The starting design is a 75-residue helical minibinder, modelled against a DUF4268 domain-containing protein from Bacteroidota.

Target sequence: MYSRAETTKIRTEFWIAFGQYMKPVPNAQGRKINWPNYKTGIKDIYFRMRAERGFASIGIELGHADPELQELFFDQFKELKNLLKASLGEEWEWRLHALNEFGQPISKIEKIYPGLNVMEKEDWPKIISFLKPRIIALDEFWDNVKPGFEDF

Starting design: GRVEKAAEELREVLKKYKGKLDPESLLATIDELREIAEKYGLPVKAIAYIFDKLSDEADDPETPGQIIYNLLAYE

The binder's helix 2 lays P23, L26, L27 and I30 along a target helix bearing T8, T12 and I16. Helix 3 reaches target F102 and forms salt bridges with D44 and R48, while helix 4 meets target R11, P36, N37 and R48. All structures and mutation effects here are computed predictions, not measurements. Each round mutates the working design, meaning the best one so far.

## Round 1: E75→N

Once E75→N is introduced, the binder is predicted to be neither tighter nor weaker. The terminal glutamate only grazes target R4, T8 and R11, and asparagine sits just as lightly by T7, R11 and R53. New contacts elsewhere bring no clear benefit, so the starting design stays.

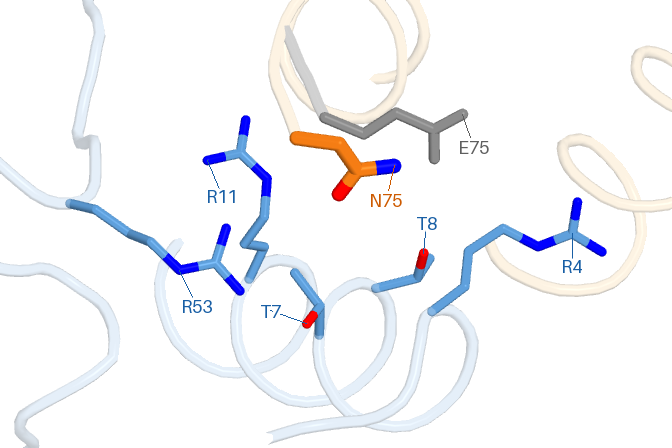
E75→N, with the old side chain gray, the new one orange, and target R4, T7, T8, R11 and R53 blue. The close-ups each come from a single predicted structure, whose polar contacts are dashed; some don't hold up in repeat predictions, and the text doesn't count them.

## Round 2: D60→L + L71→H

For D60→L + L71→H, the predicted call is sharply reduced binding. Binder D60 only brushes target K39, whereas L71 rests against R11 and T12. A polar histidine may fit that spot poorly, but the variant cannot be placed reliably on the target, and neither mutation is tested alone.

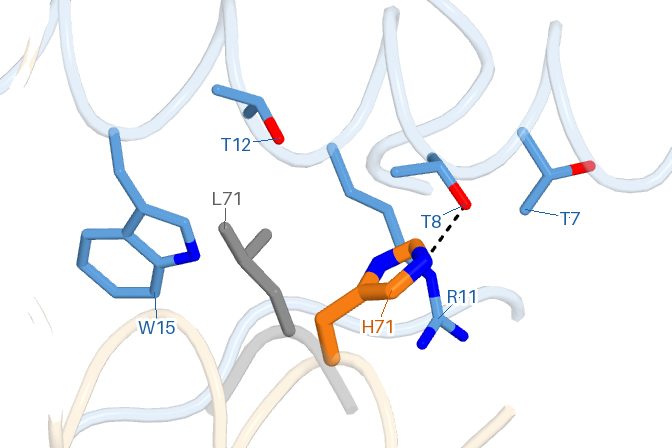
L71→H beside target T7, T8, R11, T12 and W15.

## Round 3: K45→D

The expectation is that K45→D leaves binding essentially unchanged. In helix 3, the lysine lies against target E101 and F102. Aspartate gives up F102 and brings a negative charge close to E101, apparently at little cost.

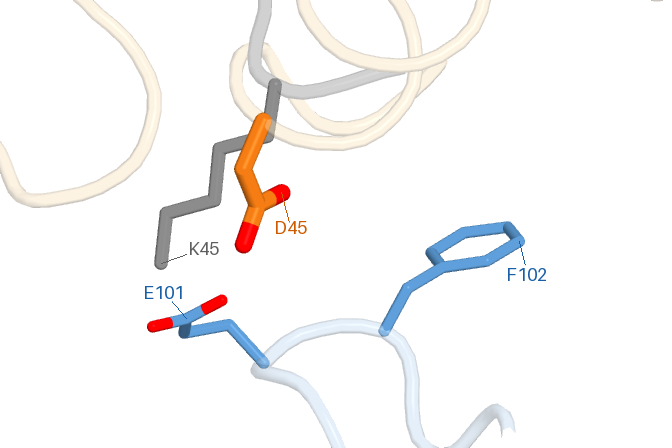
K45→D with target E101 and F102.

## Round 4: K45→R

With K45→R, predicted affinity holds. Arginine keeps both the positive charge and the contacts with target E101 and F102. Binder D52 and D56 gain salt bridges to target K39 without a net advantage, and K45 stays.

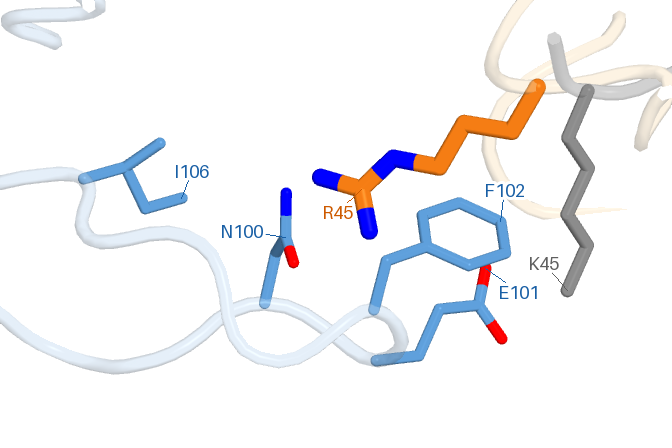
K45→R with target N100, E101, F102 and I106.

## Round 5: D22→L

The mutation under evaluation is D22→L, and the result is a looser predicted binder than the working design. Neither residue at this loop position touches the target consistently, so contacts do not explain the loss. Aspartate often stabilizes the start of a helix and may do so for helix 2.

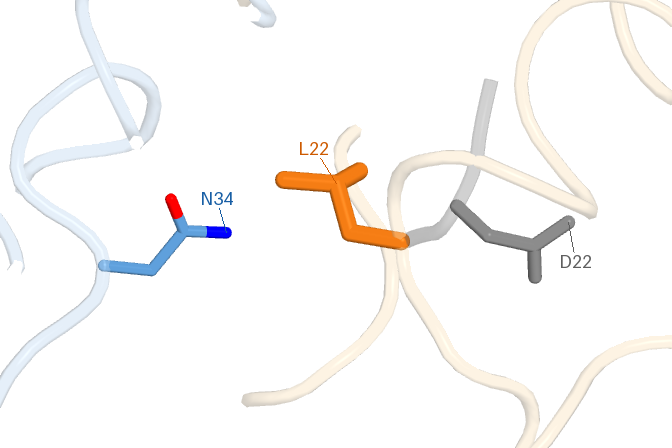
D22→L near target N34, with the old binder laid onto the new pose.

## Round 6: T63→D + E75→Y

Against the working design, the T63→D + E75→Y variant loses on predicted affinity. Binder loop position 63 keeps its backbone hydrogen bond to target N37, and the terminal tyrosine only skims target R4 and E52. These small contact changes offer no clear cause.

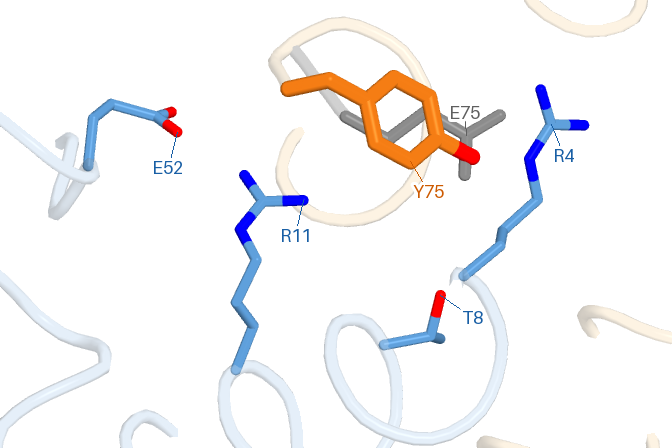
E75→Y near target R4, T8, R11 and E52.

## Round 7: L21→F

Once L21→F is introduced, the binder is predicted to become much tighter. The loop leucine hardly reaches target I16 and N34, while phenylalanine settles against N34 and N37. Its broad ring plausibly suits their flat amide groups. Binder P61 also gains a backbone hydrogen bond to target N37, and T63 bonds to target K39. This variant becomes the working design.

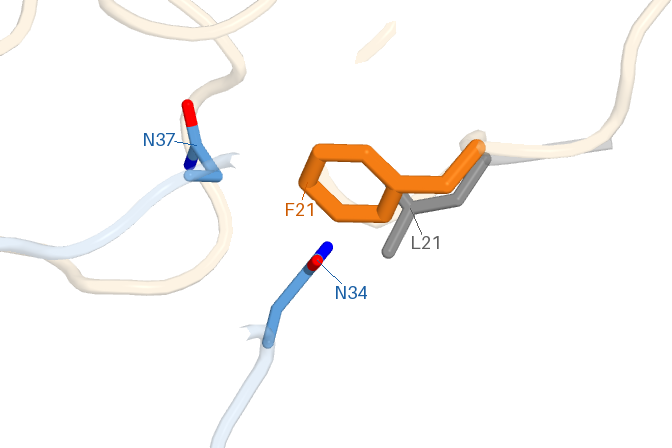
L21→F with target N34 and N37.

## Round 8: Q66→E

The predicted call on Q66→E is no real effect on binding. In helix 4, glutamine hydrogen-bonds to target R48 and the backbone of Y38 and F47. Glutamate trades these bonds for packing and a salt bridge with R48, while keeping hold of target N37. The exchange seems about even, and Q66 stays.

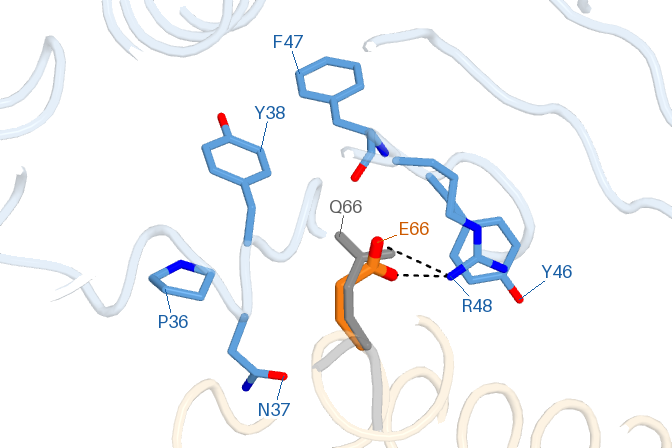
Q66→E among target P36, N37, Y38, Y46, F47 and R48.

## Round 9: Y49→Q + T63→D

Y49→Q + T63→D is expected to leave binding about where it is. Position 49 in helix 3 swaps aromatic contact with target F102 for a hydrogen bond to Q104. Binder D63 retains the backbone bonds to target N37 and K39 but loses threonine's additional bond to K39, suggesting that the backbone matters more here.

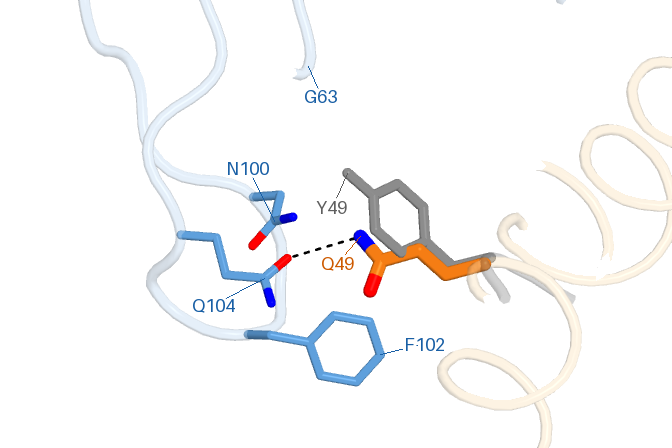
Y49→Q with target G63, N100, F102 and Q104.

## Round 10: D59→T

As a result of D59→T, computed affinity decreases. Neither loop residue has a lasting contact with the target. Elsewhere, binder Y49 leaves target F102 and P61 loses its bond to target N37, although S55 gains one to target K39. The branched threonine may act indirectly by reshaping the loop.

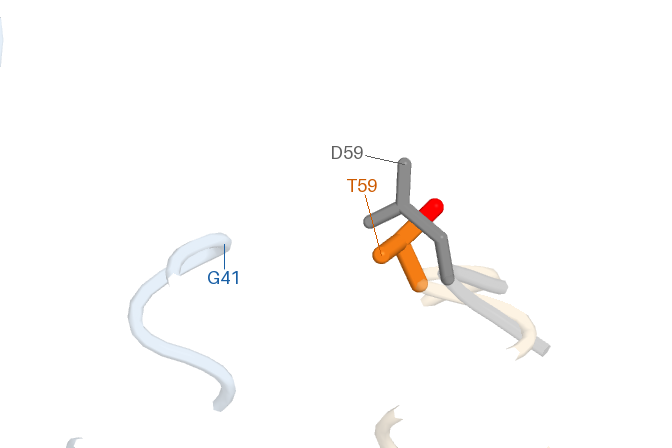
D59→T near target G41.

## Round 11: Y69→R

Here Y69→R is evaluated, and it is modelled as a looser binder than the working design. The helix 4 tyrosine lies against target R48. Arginine reaches target F102 and forms salt bridges with target E61 and E101, but puts positive charge beside R48. That repulsion, along with contacts lost by binder P61 and Y74, may outweigh the gains.

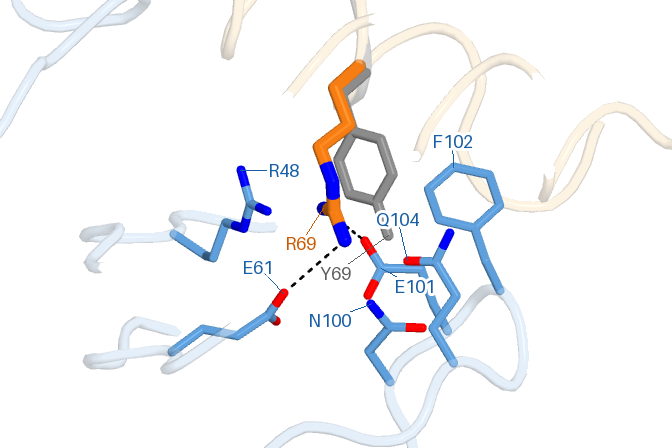
Y69→R with target R48, E61, E101 and F102.

## Round 12: F21→V + L26→A

Against the working design, F21→V + L26→A loses heavily on predicted affinity. Valine scarcely reaches target N34 and gives up N37, while alanine in helix 2 loses leucine's contact with target T12. Both smaller side chains remove packing, so either or both could be responsible.

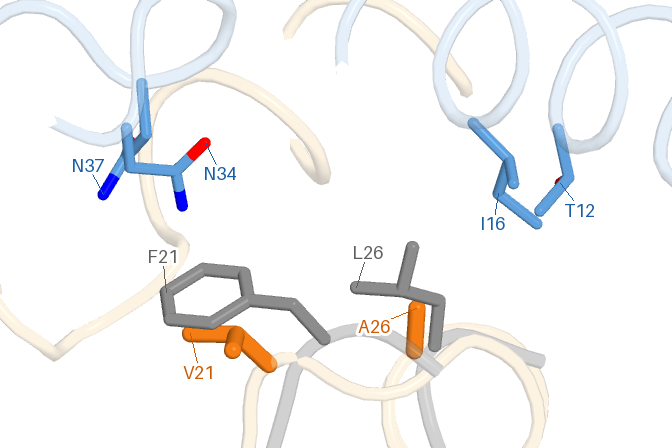
F21→V + L26→A with target T12, I16, N34 and N37.

## Round 13: I30→S

With I30→S in place, the modelled binder is neither tighter nor weaker. Isoleucine in helix 2 sits against target T8, which serine only brushes, and binder N70 loses its bond to the backbone of target M49. Those contacts appear dispensable here, but without a gain, I30 stays.

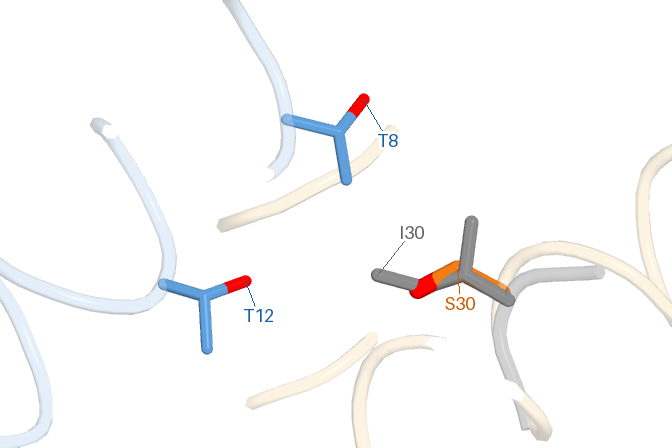
I30→S with target T8 and T12.

## Round 14: P23→L

For P23→L, the predicted call is enhanced binding. Proline in helix 2 contacts target I16, whereas leucine spreads across K9, T12, E13 and I16. The longer hydrophobic side chain probably benefits from the nonpolar portions of these residues, even the charged ones. Binder L27 also reaches target K9, though Y49 leaves target F102. The working design now carries L21→F + P23→L.

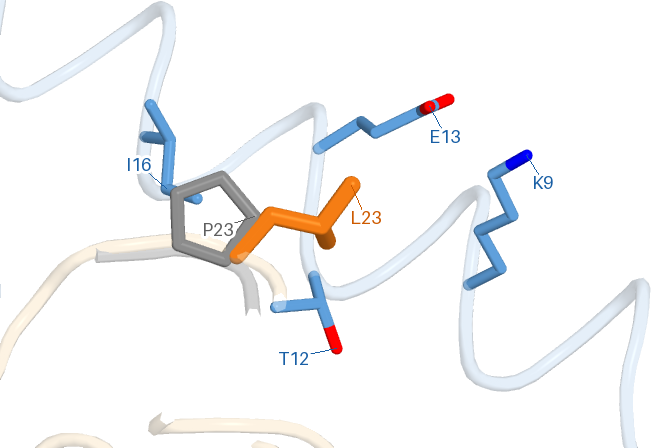
P23→L with target K9, T12, E13 and I16.

## Round 15: K53→Q

The expectation for K53→Q is little change in binding. The helix 3 lysine forms a salt bridge with target D44, while glutamine makes only glancing contact with D44 and Y46. The bridge may be worth little, as is common where water competes for charges.

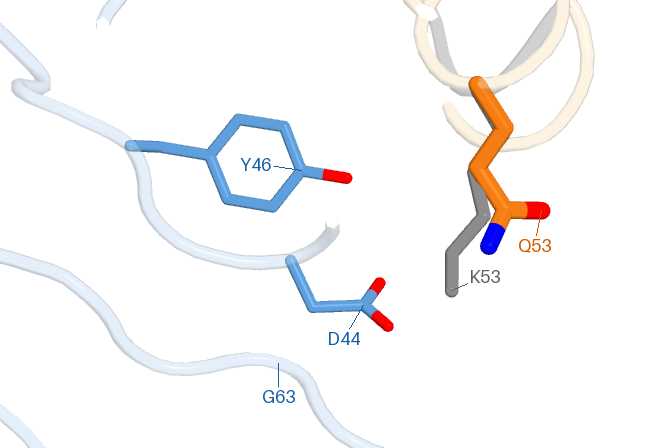
K53→Q with target D44, Y46 and G63.

## Round 16: A46→K + P61→E

After A46→K + P61→E, computed affinity holds. Lysine in helix 3 leans on target F102, which alanine hardly reaches. In the binder's loop, glutamate replaces proline's backbone bond to target N37 with a salt bridge to target R31. The changes may be minor or may cancel, and neither is kept.

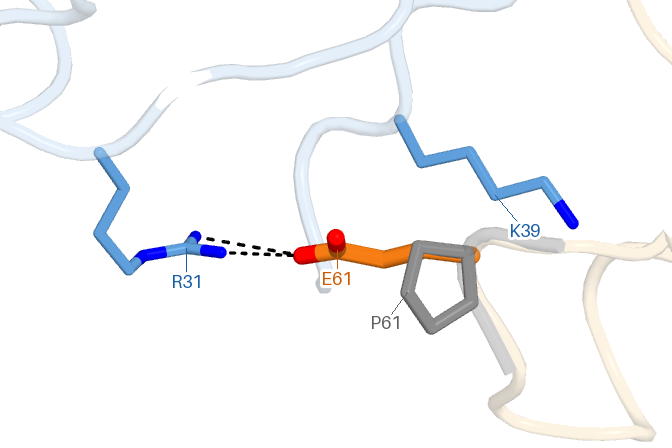
P61→E with target R31 and K39.

## Round 17: N70→D + E75→Q

The pair under evaluation is N70→D + E75→Q, and the predicted binder is far looser than the working design. Position 70 in helix 4 keeps its backbone bond to target R11 but loses its bond to the backbone of M49. Binder Q75 gains a backbone bond to target R53, and packing shifts around binder F21 and L23. Aspartate lacks asparagine's hydrogen-bond donor, making N70→D a plausible cause, though it is not tested alone.

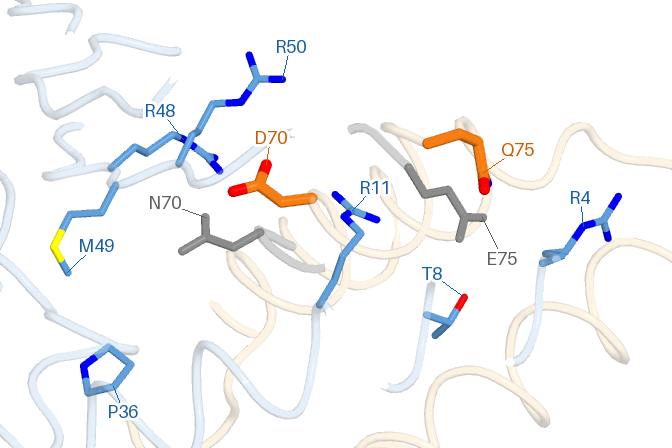
N70→D + E75→Q with target R4, T8, R11, P36, R48, M49 and R50.

## Round 18: Y69→F + L71→I

Against the working design, Y69→F + L71→I wins on predicted affinity. Both helix 4 positions keep their target partners: R48 for F69, and R11, T12 and W15 for I71. Between them, binder N70 trades its bond to target M49 for one to the P36 backbone and settles against W15. Subtle shape changes may improve the helix's fit, but credit cannot be divided. Both mutations are carried forward.

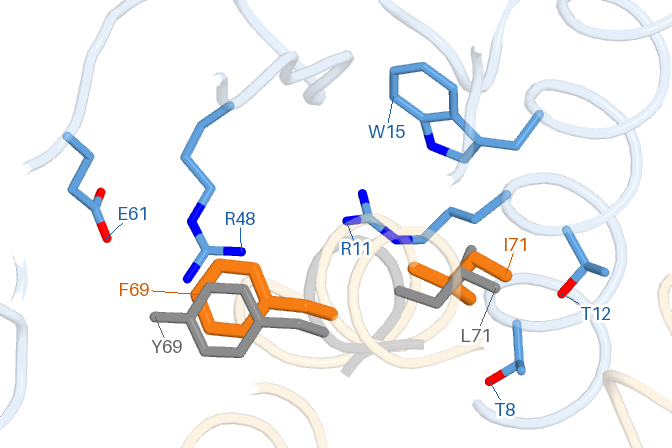
Y69→F + L71→I with target T8, R11, T12, W15, R48 and E61.

## The resulting design

The best design overall carries L21→F + P23→L + Y69→F + L71→I. It has a confidently modelled interface and is predicted to bind far better than the start.

Final sequence: GRVEKAAEELREVLKKYKGKFDLESLLATIDELREIAEKYGLPVKAIAYIFDKLSDEADDPETPGQIIFNILAYE

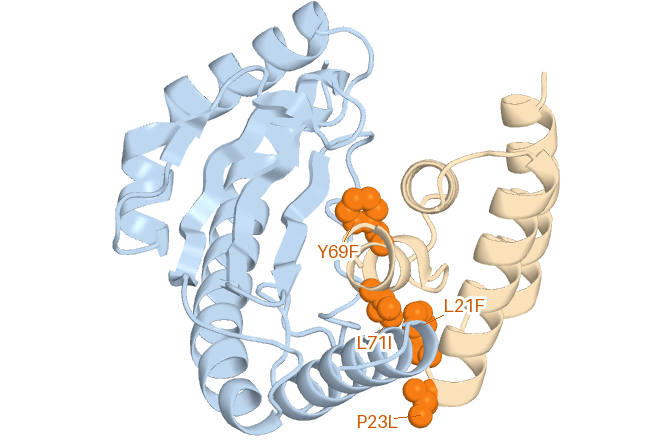
The whole final complex, with the target pale blue, the binder pale orange and the side chains that differ from the start as orange spheres.

## What this target wants

The predictions favor substantial nonpolar side chains against this largely polar surface. Binder position 21 does best with an aromatic ring near target N37, and position 23 with leucine along the target helix from K9 to I16, with binder L26 retained alongside. In helix 4, the favored combination is phenylalanine at 69 against target R48, asparagine at 70 to bond with the target backbone, and isoleucine at 71 against target R11, T12 and W15.

The predictions argue against shrinking binder positions 21 and 26 together or putting positive charge at 69. Aspartate at 70 and histidine at 71 are suspect, though each is seen only in a pair. Binder D22 and D59 look worth keeping despite lacking stable target contacts. Binder positions 30, 45, 53 and 66 tolerate the substitutions tried, and no variant that gives a mutated residue a new salt bridge improves predicted binding.